Sequence variants of a nanobody directed at the cupin from Streptomyces caatingaensis

The target was a cupin from Streptomyces caatingaensis, in the following sequence, which may be one domain of the protein: MALRDVAANRRRGGEMQVLLSPKTVGCATGFFGQLTLTPGEFVSEHYHPYSEEYLFVIEGALKVRLNGEQEVELAVGEGIVVPIGVRHRVTHSGSVRARAVFQLAPLAPRPDLGHVDTEPAPRAAEPVPDVGGTR
The starting nanobody had the sequence: QVQLQESGGGLVQAGGSLRLSCAASGSVSSIQRTGWYRQAPGKLRELVAAIGSDGETLYADSVKGRFTISRDNAKNTVYLQMNSLKAEDTAVYYCNALVSSRYGFDQYWGQGTQVTVSS

Folding the sequences together gives this model.
């Protein structure tokens, strides 16, 4: 799968492309993709009730706010794990485009159960990403 | 380093109650969240409840209204009061602590305590 073949999801902000998932490649345990943020953009606060999230910065810099308290800056070559149930909000940092790869595992029972918003999503009418997989 | 010791598990009849305790020792002032997870055989580990250093609580939908998480800061102990227990609550319950690090959290786990709910 290539990023150019995957539509971006913008529901919580930024551009999320789920590249590797049960839907795209038939994998069983998780999904993997890329987040892109430009200056002024953010990913609205949410948590994952079933999954840990791994985030690794490949371009630019991001800030991750955890549980409304701790802020962590990540530059190229730095990563974070977001534990199950930890609220997180991702903001762009710096002056250039930021890109990070992300992975979530294990899968939620259904894709629509994989995320819980804790602030209004910027584009709440857009569906959550359909990562596929069945329970 | 943080060490976690669970207690309070056991066998209980459906509709009954148990209270789990998680006593923390070591660098306890650095804990940002303490939580309870559970895992039944052949099932995914799931978050049950958590309480943050700010007092904010989080509950899984399956336990809302039945379980209550609380903290006693003087004893560095977090409690899970489990009421109206059901057979599906049968699992090993693990205490988990999140400790701030430069790049997020280090996680610490207890050894787990078995809860068995009989009909």
């Amino acid at each position: 799968m290539a990023l150019r073949d995957v539509a971006a999801n913008r529901r919580r902000g930024g551009e999320m492309q789920v590249l590797l998932s049960p839907k795209t490649v038939g994998c069983a345990t998780g999904f993997f993709g890329q987040l892109t943020l430009t200056p002024g953009e953010f990913v609205s606060e949410h948590y994952h009730p079933y999954s840990e999230e791994y985030l690794f910065v490949i371009e630019g810099a991001l800030k991750v706010r955890l549980n409304g308290e701790q802020e962590v800056e990540l530059a190229v070559g730095e990563g974070i794990v977001v534990p199950i149930g930890v609220r997180h909000r991702v903001t762009h940092s710096g002056s250039v485009r930021a890109r990070a790869v992300f992975q979530l595992a294990p899968l939620a029972p259904r894709p629509d159960l994989g995320h819980v918003d804790t602030e209004p999503a910027p584009r709440a009418a857009e569906p959550v990403p359909d990562v596929g997989g069945t329970r | 380093q943080v060490q976690l010791q669970e207690s309070g598990g056991g066998l209980v009849q459906a509709g009954g109650s148990l209270r789990l305790s998680c006593a923390a020792s070591g660098s306890v002032s650095s804990i940002q969240r303490t939580g309870w997870y559970r895992q039944a055989p052949g099932k995914l580990r799931e978050l049950v409840a958590a309480i943050g250093s700010d007092g904010e609580t989080l509950y899984a939908d399956s336990v809302k209204g039945r379980f209550t998480i609380s903290r006693d800061n003087a004893k560095n102990t977090v409690y899970l009061q489990m009421n109206s227990l059901k057979a599906e609550d049968t699992a090993v319950y693990y205490c988990n602590a999140l400790v701030s690090s430069r790049y997020g959290f280090d996680q610490y786990w207890g050894q787990g305590t078995q809860v068995t709910v009989s009909s």
Each complex was a computer model, and every binding effect was a prediction scored from that model, not a laboratory measurement. Residues are numbered sequentially along each chain as shown.

The first variant combined two CDR2 mutations in the starting nanobody, S to F at position 53 and E to G at position 56. Together they were predicted to be strongly deleterious, and the starting sequence remained the working design. S53 had made no lasting contact with the target, whereas E56 had formed a salt bridge with target R87. Glycine has no side chain with which to keep that bridge, which probably contributed to the loss. The share due to F53 is unknown, because the mutations were made together and the variant's interface could not be modelled reliably.

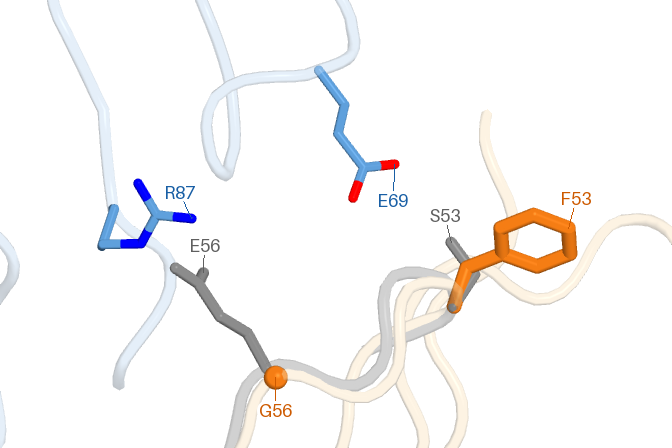
Close-up of S53F and E56G, with the variant laid onto the earlier design's pose, the old side chains in gray, the new ones in orange, and target residues E69 and R87 in blue. These views use one predicted model apiece and draw its polar contacts as dashes; only those that persist from model to model count as bonds in the text.

The next variant carried S to R at position 101, in CDR3. It outperformed the working design in silico by a clear margin and replaced it. Before and after the mutation, the backbone of residue 101 hydrogen-bonded to target Q70, and the arginine side chain gained no listed contact of its own. The changes lay elsewhere: binder Q32 now hydrogen-bonded to target N67, and binder E46 to target Y50, while R33 lost its hydrogen bond to the backbone of target I84. One possible reason is that a positive charge suits a surface containing several glutamates, but the contacts do not establish this.

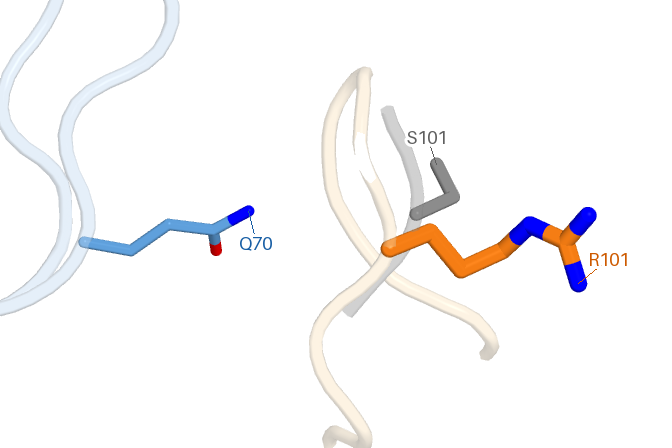
Close-up of S101R, with target residue Q70 drawn.

Two mutations were then made together, Y to R at position 59 in CDR2 and S to L at position 100 in CDR3. The pair was predicted to weaken binding, and neither was kept. Residue 59 lay at the edge of the interface, touching target Y47 only lightly as either tyrosine or arginine. At position 100, serine had hydrogen-bonded to target Q70, whereas leucine merely packed against it. Replacing a polar partner of a polar glutamine with a nonpolar one may have been costly. The backbone bond from R101 to Q70 and the bond from Q32 to N67 were also lost, and the two mutations cannot be judged separately.

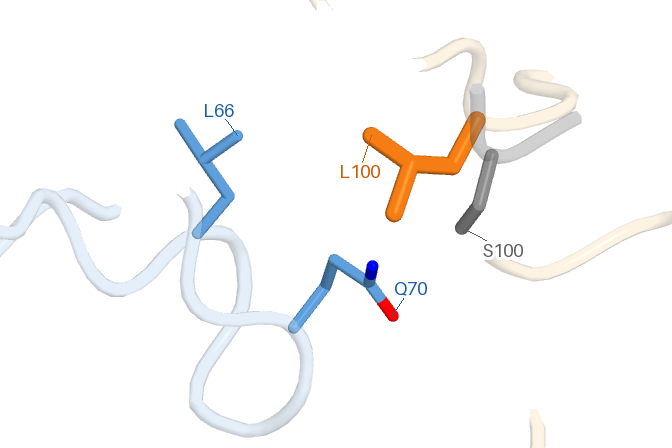
Close-up of S100L, with target residues L66 and Q70 drawn.

Position 98 in CDR3 was changed from L to I. This variant was computed to be highly unfavorable, so L98 stayed. In the working design L98 made only light contact with target N67 and V86, and no reliable interface was obtained with isoleucine. The two side chains match in size and polarity and differ in where they branch, so the contacts alone do not explain so large a drop.

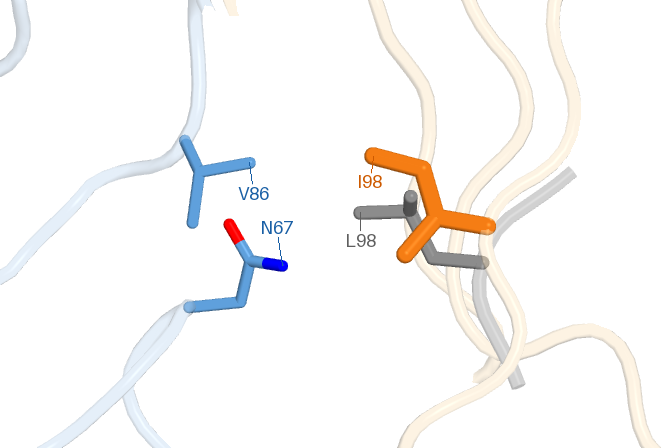
Close-up of L98I, with target residues N67 and V86 drawn.

The same leucine was next replaced by valine, L to V at position 98. Predicted affinity was again much lower, and the working design was unchanged. Valine is nonpolar like leucine but smaller, and it too failed to give a dependable modelled interface. Since L98 only grazed N67 and V86, its value may lie partly in supporting the CDR3 loop, though this is a guess.

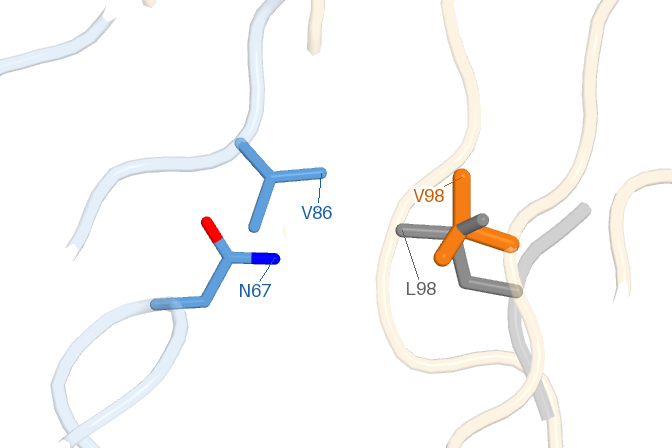
Close-up of L98V, with target residues N67 and V86 drawn.

At position 102, also in CDR3, R was mutated to V. The variant fell far behind the working design in silico and was not carried forward. R102 had come only marginally into contact with target Q70 and V72, and the valine version yielded no trustworthy interface to compare. The mutation removed a positive charge and shortened the side chain, but contacts this slight do not account for the size of the effect.

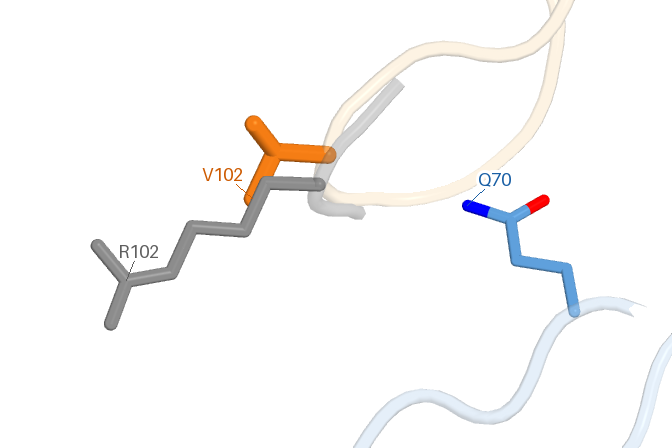
Close-up of R102V, with target residue Q70 drawn.

In CDR1, Q was changed to V at position 32. The mutation was predicted to be neutral, and the working design kept its glutamine. Q32 had hydrogen-bonded to target N67, while V32 only brushed against that residue. At the same time, the neighboring binder residue R33 began to pack against target N67 and V86. These new contacts may have offset the lost hydrogen bond.

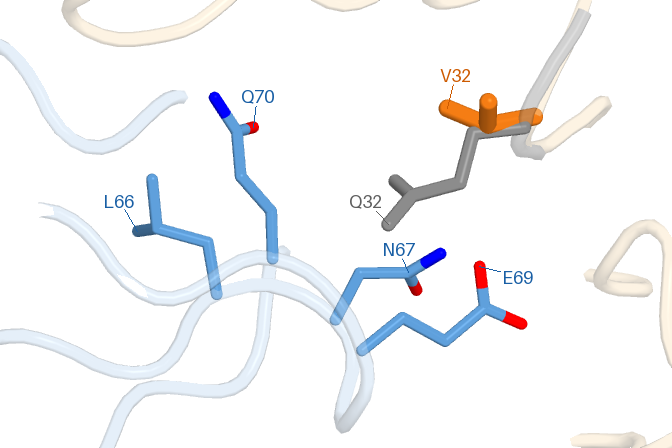
Close-up of Q32V, with target residues L66, N67, E69 and Q70 drawn.

Position 100 was then tested on its own with S to E. Predicted binding was essentially unchanged, so S100 remained. Both side chains hydrogen-bonded to target Q70, and the longer glutamate also packed against it. Retention of a polar partner for Q70 probably explains the near-equivalence, with the extra packing giving no visible advantage.

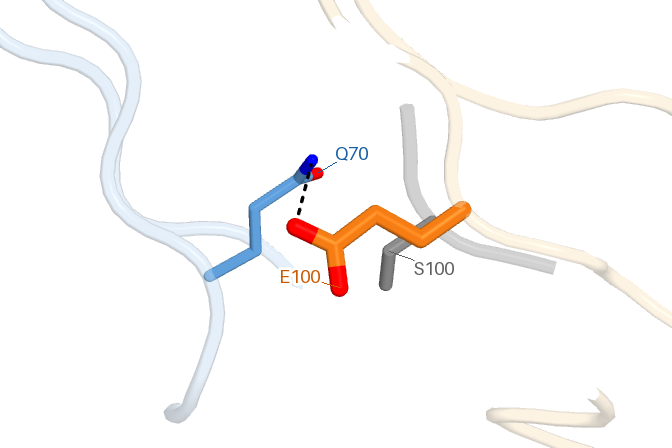
Close-up of S100E, with target residue Q70 drawn.

In CDR2, L was replaced by E at position 58. This was computed to be strongly unfavorable, and L58 was retained. The leucine had packed against target Y47 and R87, and the glutamate variant had no interface that could be modelled with confidence. A negative charge might have been expected to suit R87, but that residue was already paired with binder E56. The loss of nonpolar packing is the likelier reason for the decline.

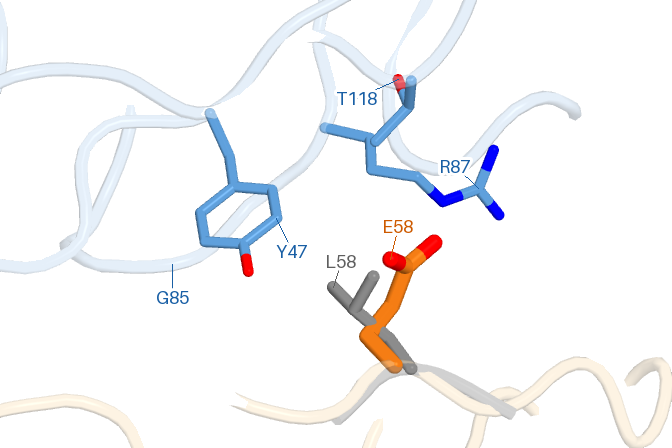
Close-up of L58E, with target residues Y47, G85, R87 and T118 drawn.

Position 105, in CDR3, was mutated from F to Q. The variant was predicted to be severely deleterious, and the phenylalanine stayed in place. F105 had packed against target L66, P83 and V86, a nonpolar group. Glutamine is polar and a poor match for such surroundings, which probably explains why no dependable interface was recovered.

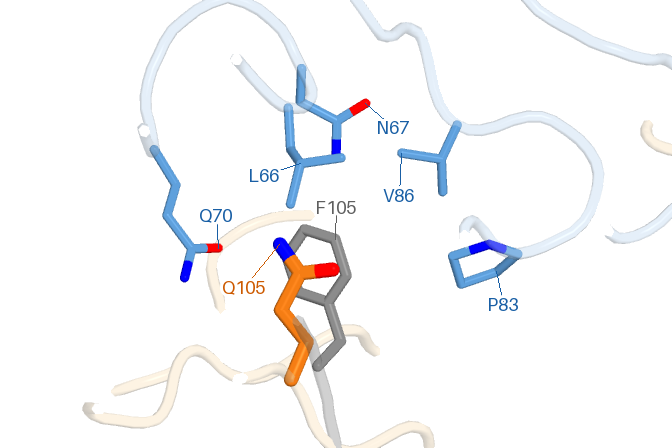
Close-up of F105Q, with the variant laid onto the earlier design's pose and target residues L66, N67, Q70, P83 and V86 drawn.

A second substitution at position 32 changed Q to Y. It greatly underperformed the working design in silico and was set aside. The glutamine's hydrogen bond to target N67 was the contact at stake, and the tyrosine variant gave no reliable interface. Tyrosine is much bulkier than glutamine or the tolerated valine, so size may have been the problem.

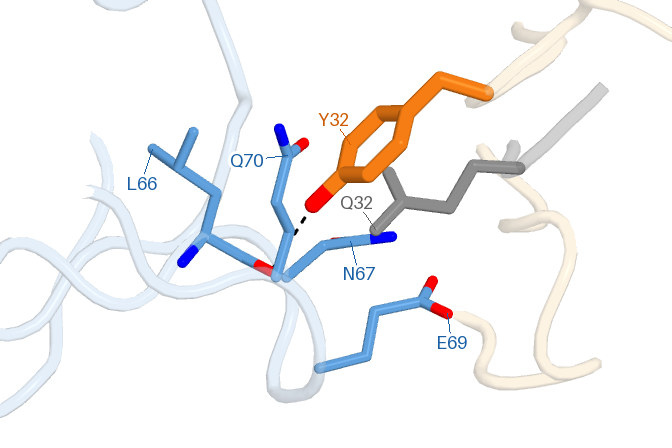
Close-up of Q32Y, with target residues L66, N67, E69 and Q70 drawn.

Position 105 was next changed from F to L. Predicted affinity was much higher, and L105 entered the working design. Leucine packed against the same three target residues as phenylalanine, L66, P83 and V86. Binder Q32 gained a hydrogen bond to target Q70, as did the backbone of binder G104, while Y103 no longer packed against target V72. The site apparently needs a nonpolar side chain but not an aromatic ring, and the smaller leucine may fit it better.

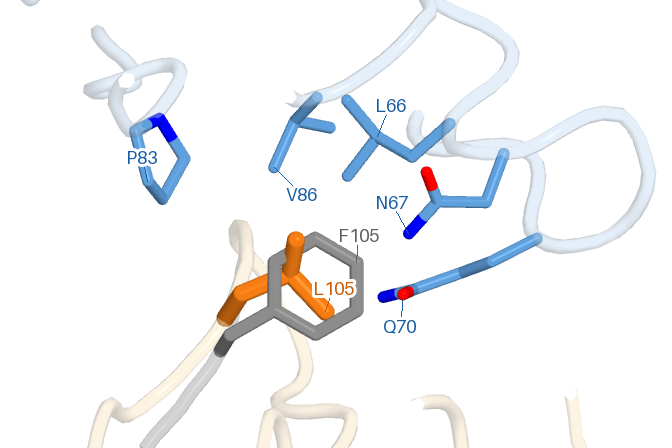
Close-up of F105L, with target residues L66, N67, Q70, P83 and V86 drawn.

Two CDR2 mutations followed together, S to R at position 53 and E to D at position 56. The pair was predicted to strengthen binding by a clear margin, and both were carried forward. S53 had barely reached target E69, whereas R53 formed a salt bridge with it. At position 56, aspartate preserved the salt bridge to target R87 that glutamate had made. The new pairing of opposite charges at E69 is a plausible source of the gain, but the two mutations were not separated.

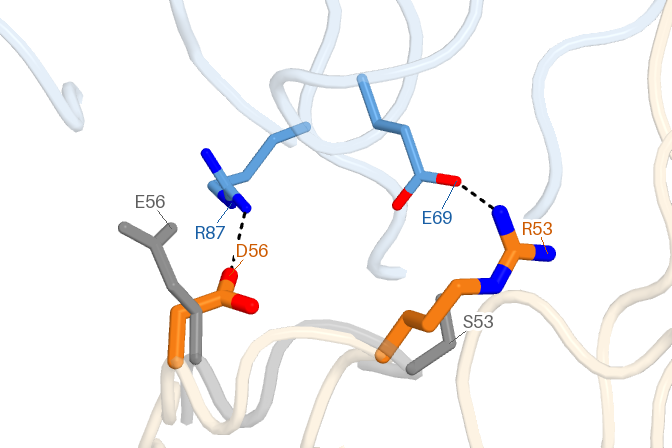
Close-up of S53R and E56D, with target residues E69 and R87 drawn.

With those changes in place, Q was mutated to L at position 32. This was computed to be highly unfavorable, and Q32 was kept. The glutamine had hydrogen-bonded to target N67 and Q70, while leucine made only light contact with N67, E69 and Q70. New packing by binder R33 on N67 and by L98 on V86 did not compensate, and L58 no longer packed against R87. A nonpolar side chain probably served this polar patch poorly, although valine had been tolerated in an earlier working design.

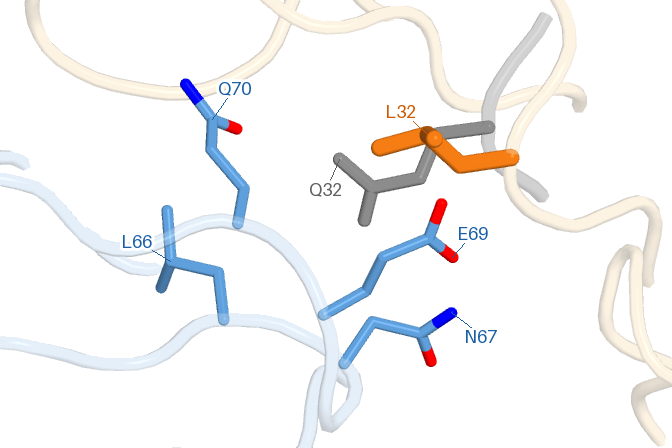
Close-up of Q32L, with target residues L66, N67, E69 and Q70 drawn.

The following variant paired R to S at position 53 with L to G at position 98. Its predicted affinity was lower, and the working design stood. S53 kept a hydrogen bond to target E69 but lost the salt bridge, and G98 had no lasting contact with the target. Binder L105 also stopped packing against P83. Loss of the positive charge opposite E69 may have contributed, but the effect cannot be divided between the two positions.

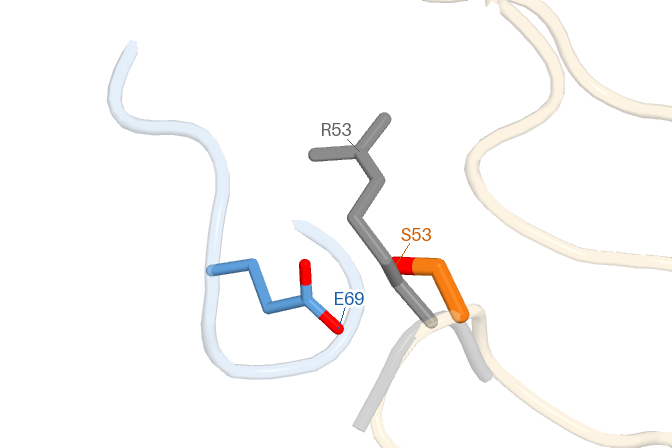
Close-up of R53S, with target residue E69 drawn.

The L to E mutation at position 58 was repeated in the updated working design. Once more it was predicted to be strongly deleterious, and L58 remained. The leucine still packed against target Y47 and R87, and glutamate again left no interface that could be trusted. With D56 already paired to R87, a second acidic residue was probably no substitute for nonpolar packing.

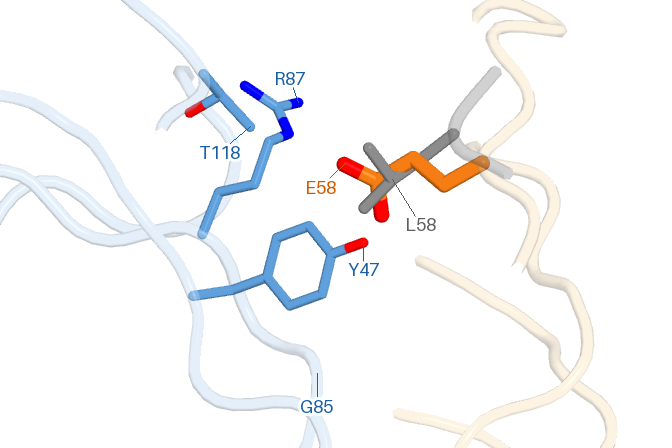
Close-up of L58E, with target residues Y47, G85, R87 and T118 drawn.

L to I at position 98 was likewise tested again in the updated background. It too was predicted to weaken binding greatly, and L98 was retained. This time the interface could be compared: isoleucine made the same light contacts with target N67 and V86, but binder Y103 lost both its packing on target E78 and its hydrogen bond to that residue. The mutation may have disturbed CDR3 indirectly, since its own contacts hardly changed.

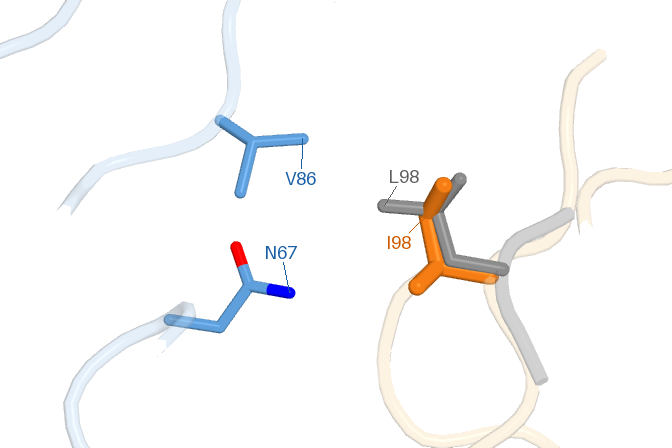
Close-up of L98I, with target residues N67 and V86 drawn.

The best design overall was therefore the one carrying S53R, E56D, S101R and F105L, which was predicted to bind far better than the starting nanobody: QVQLQESGGGLVQAGGSLRLSCAASGSVSSIQRTGWYRQAPGKLRELVAAIGRDGDTLYADSVKGRFTISRDNAKNTVYLQMNSLKAEDTAVYYCNALVSRRYGLDQYWGQGTQVTVSS

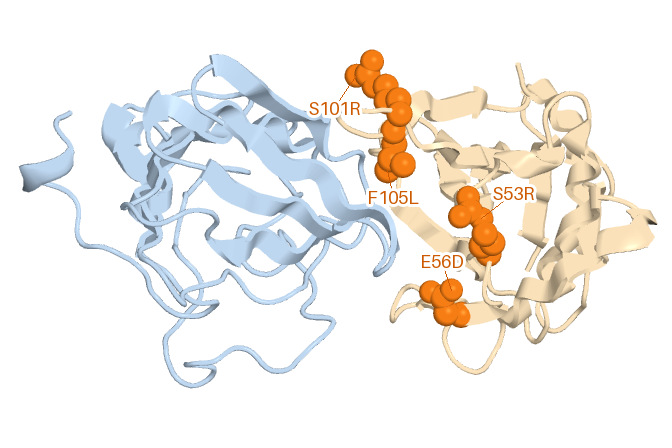
The whole final complex, with the target in pale blue, the binder in pale orange, and the side chains that differ from the start shown as orange spheres.

Overall, the predictions favor a binder that matches each part of this cupin surface in kind. Position 105 calls for a nonpolar side chain against L66, P83 and V86, with leucine preferred to phenylalanine and glutamine to be avoided. Position 58 should remain leucine, packed on Y47 and R87, and not become glutamate. An acidic residue at position 56 can pair with R87, and arginine at position 53 can pair with E69, although the benefit of these two was seen only in combination. Near Q70, position 100 accepts serine or glutamate, whereas leucine appeared only in an unfavorable pair. Arginine is favored at position 101, for reasons the contacts leave open. Glutamine is the safest choice at position 32: valine was neutral in an earlier background, but tyrosine and leucine were strongly unfavorable. L98 and R102 are best left alone despite their slight contacts, since isoleucine or valine at 98 and valine at 102 were all predicted to be costly.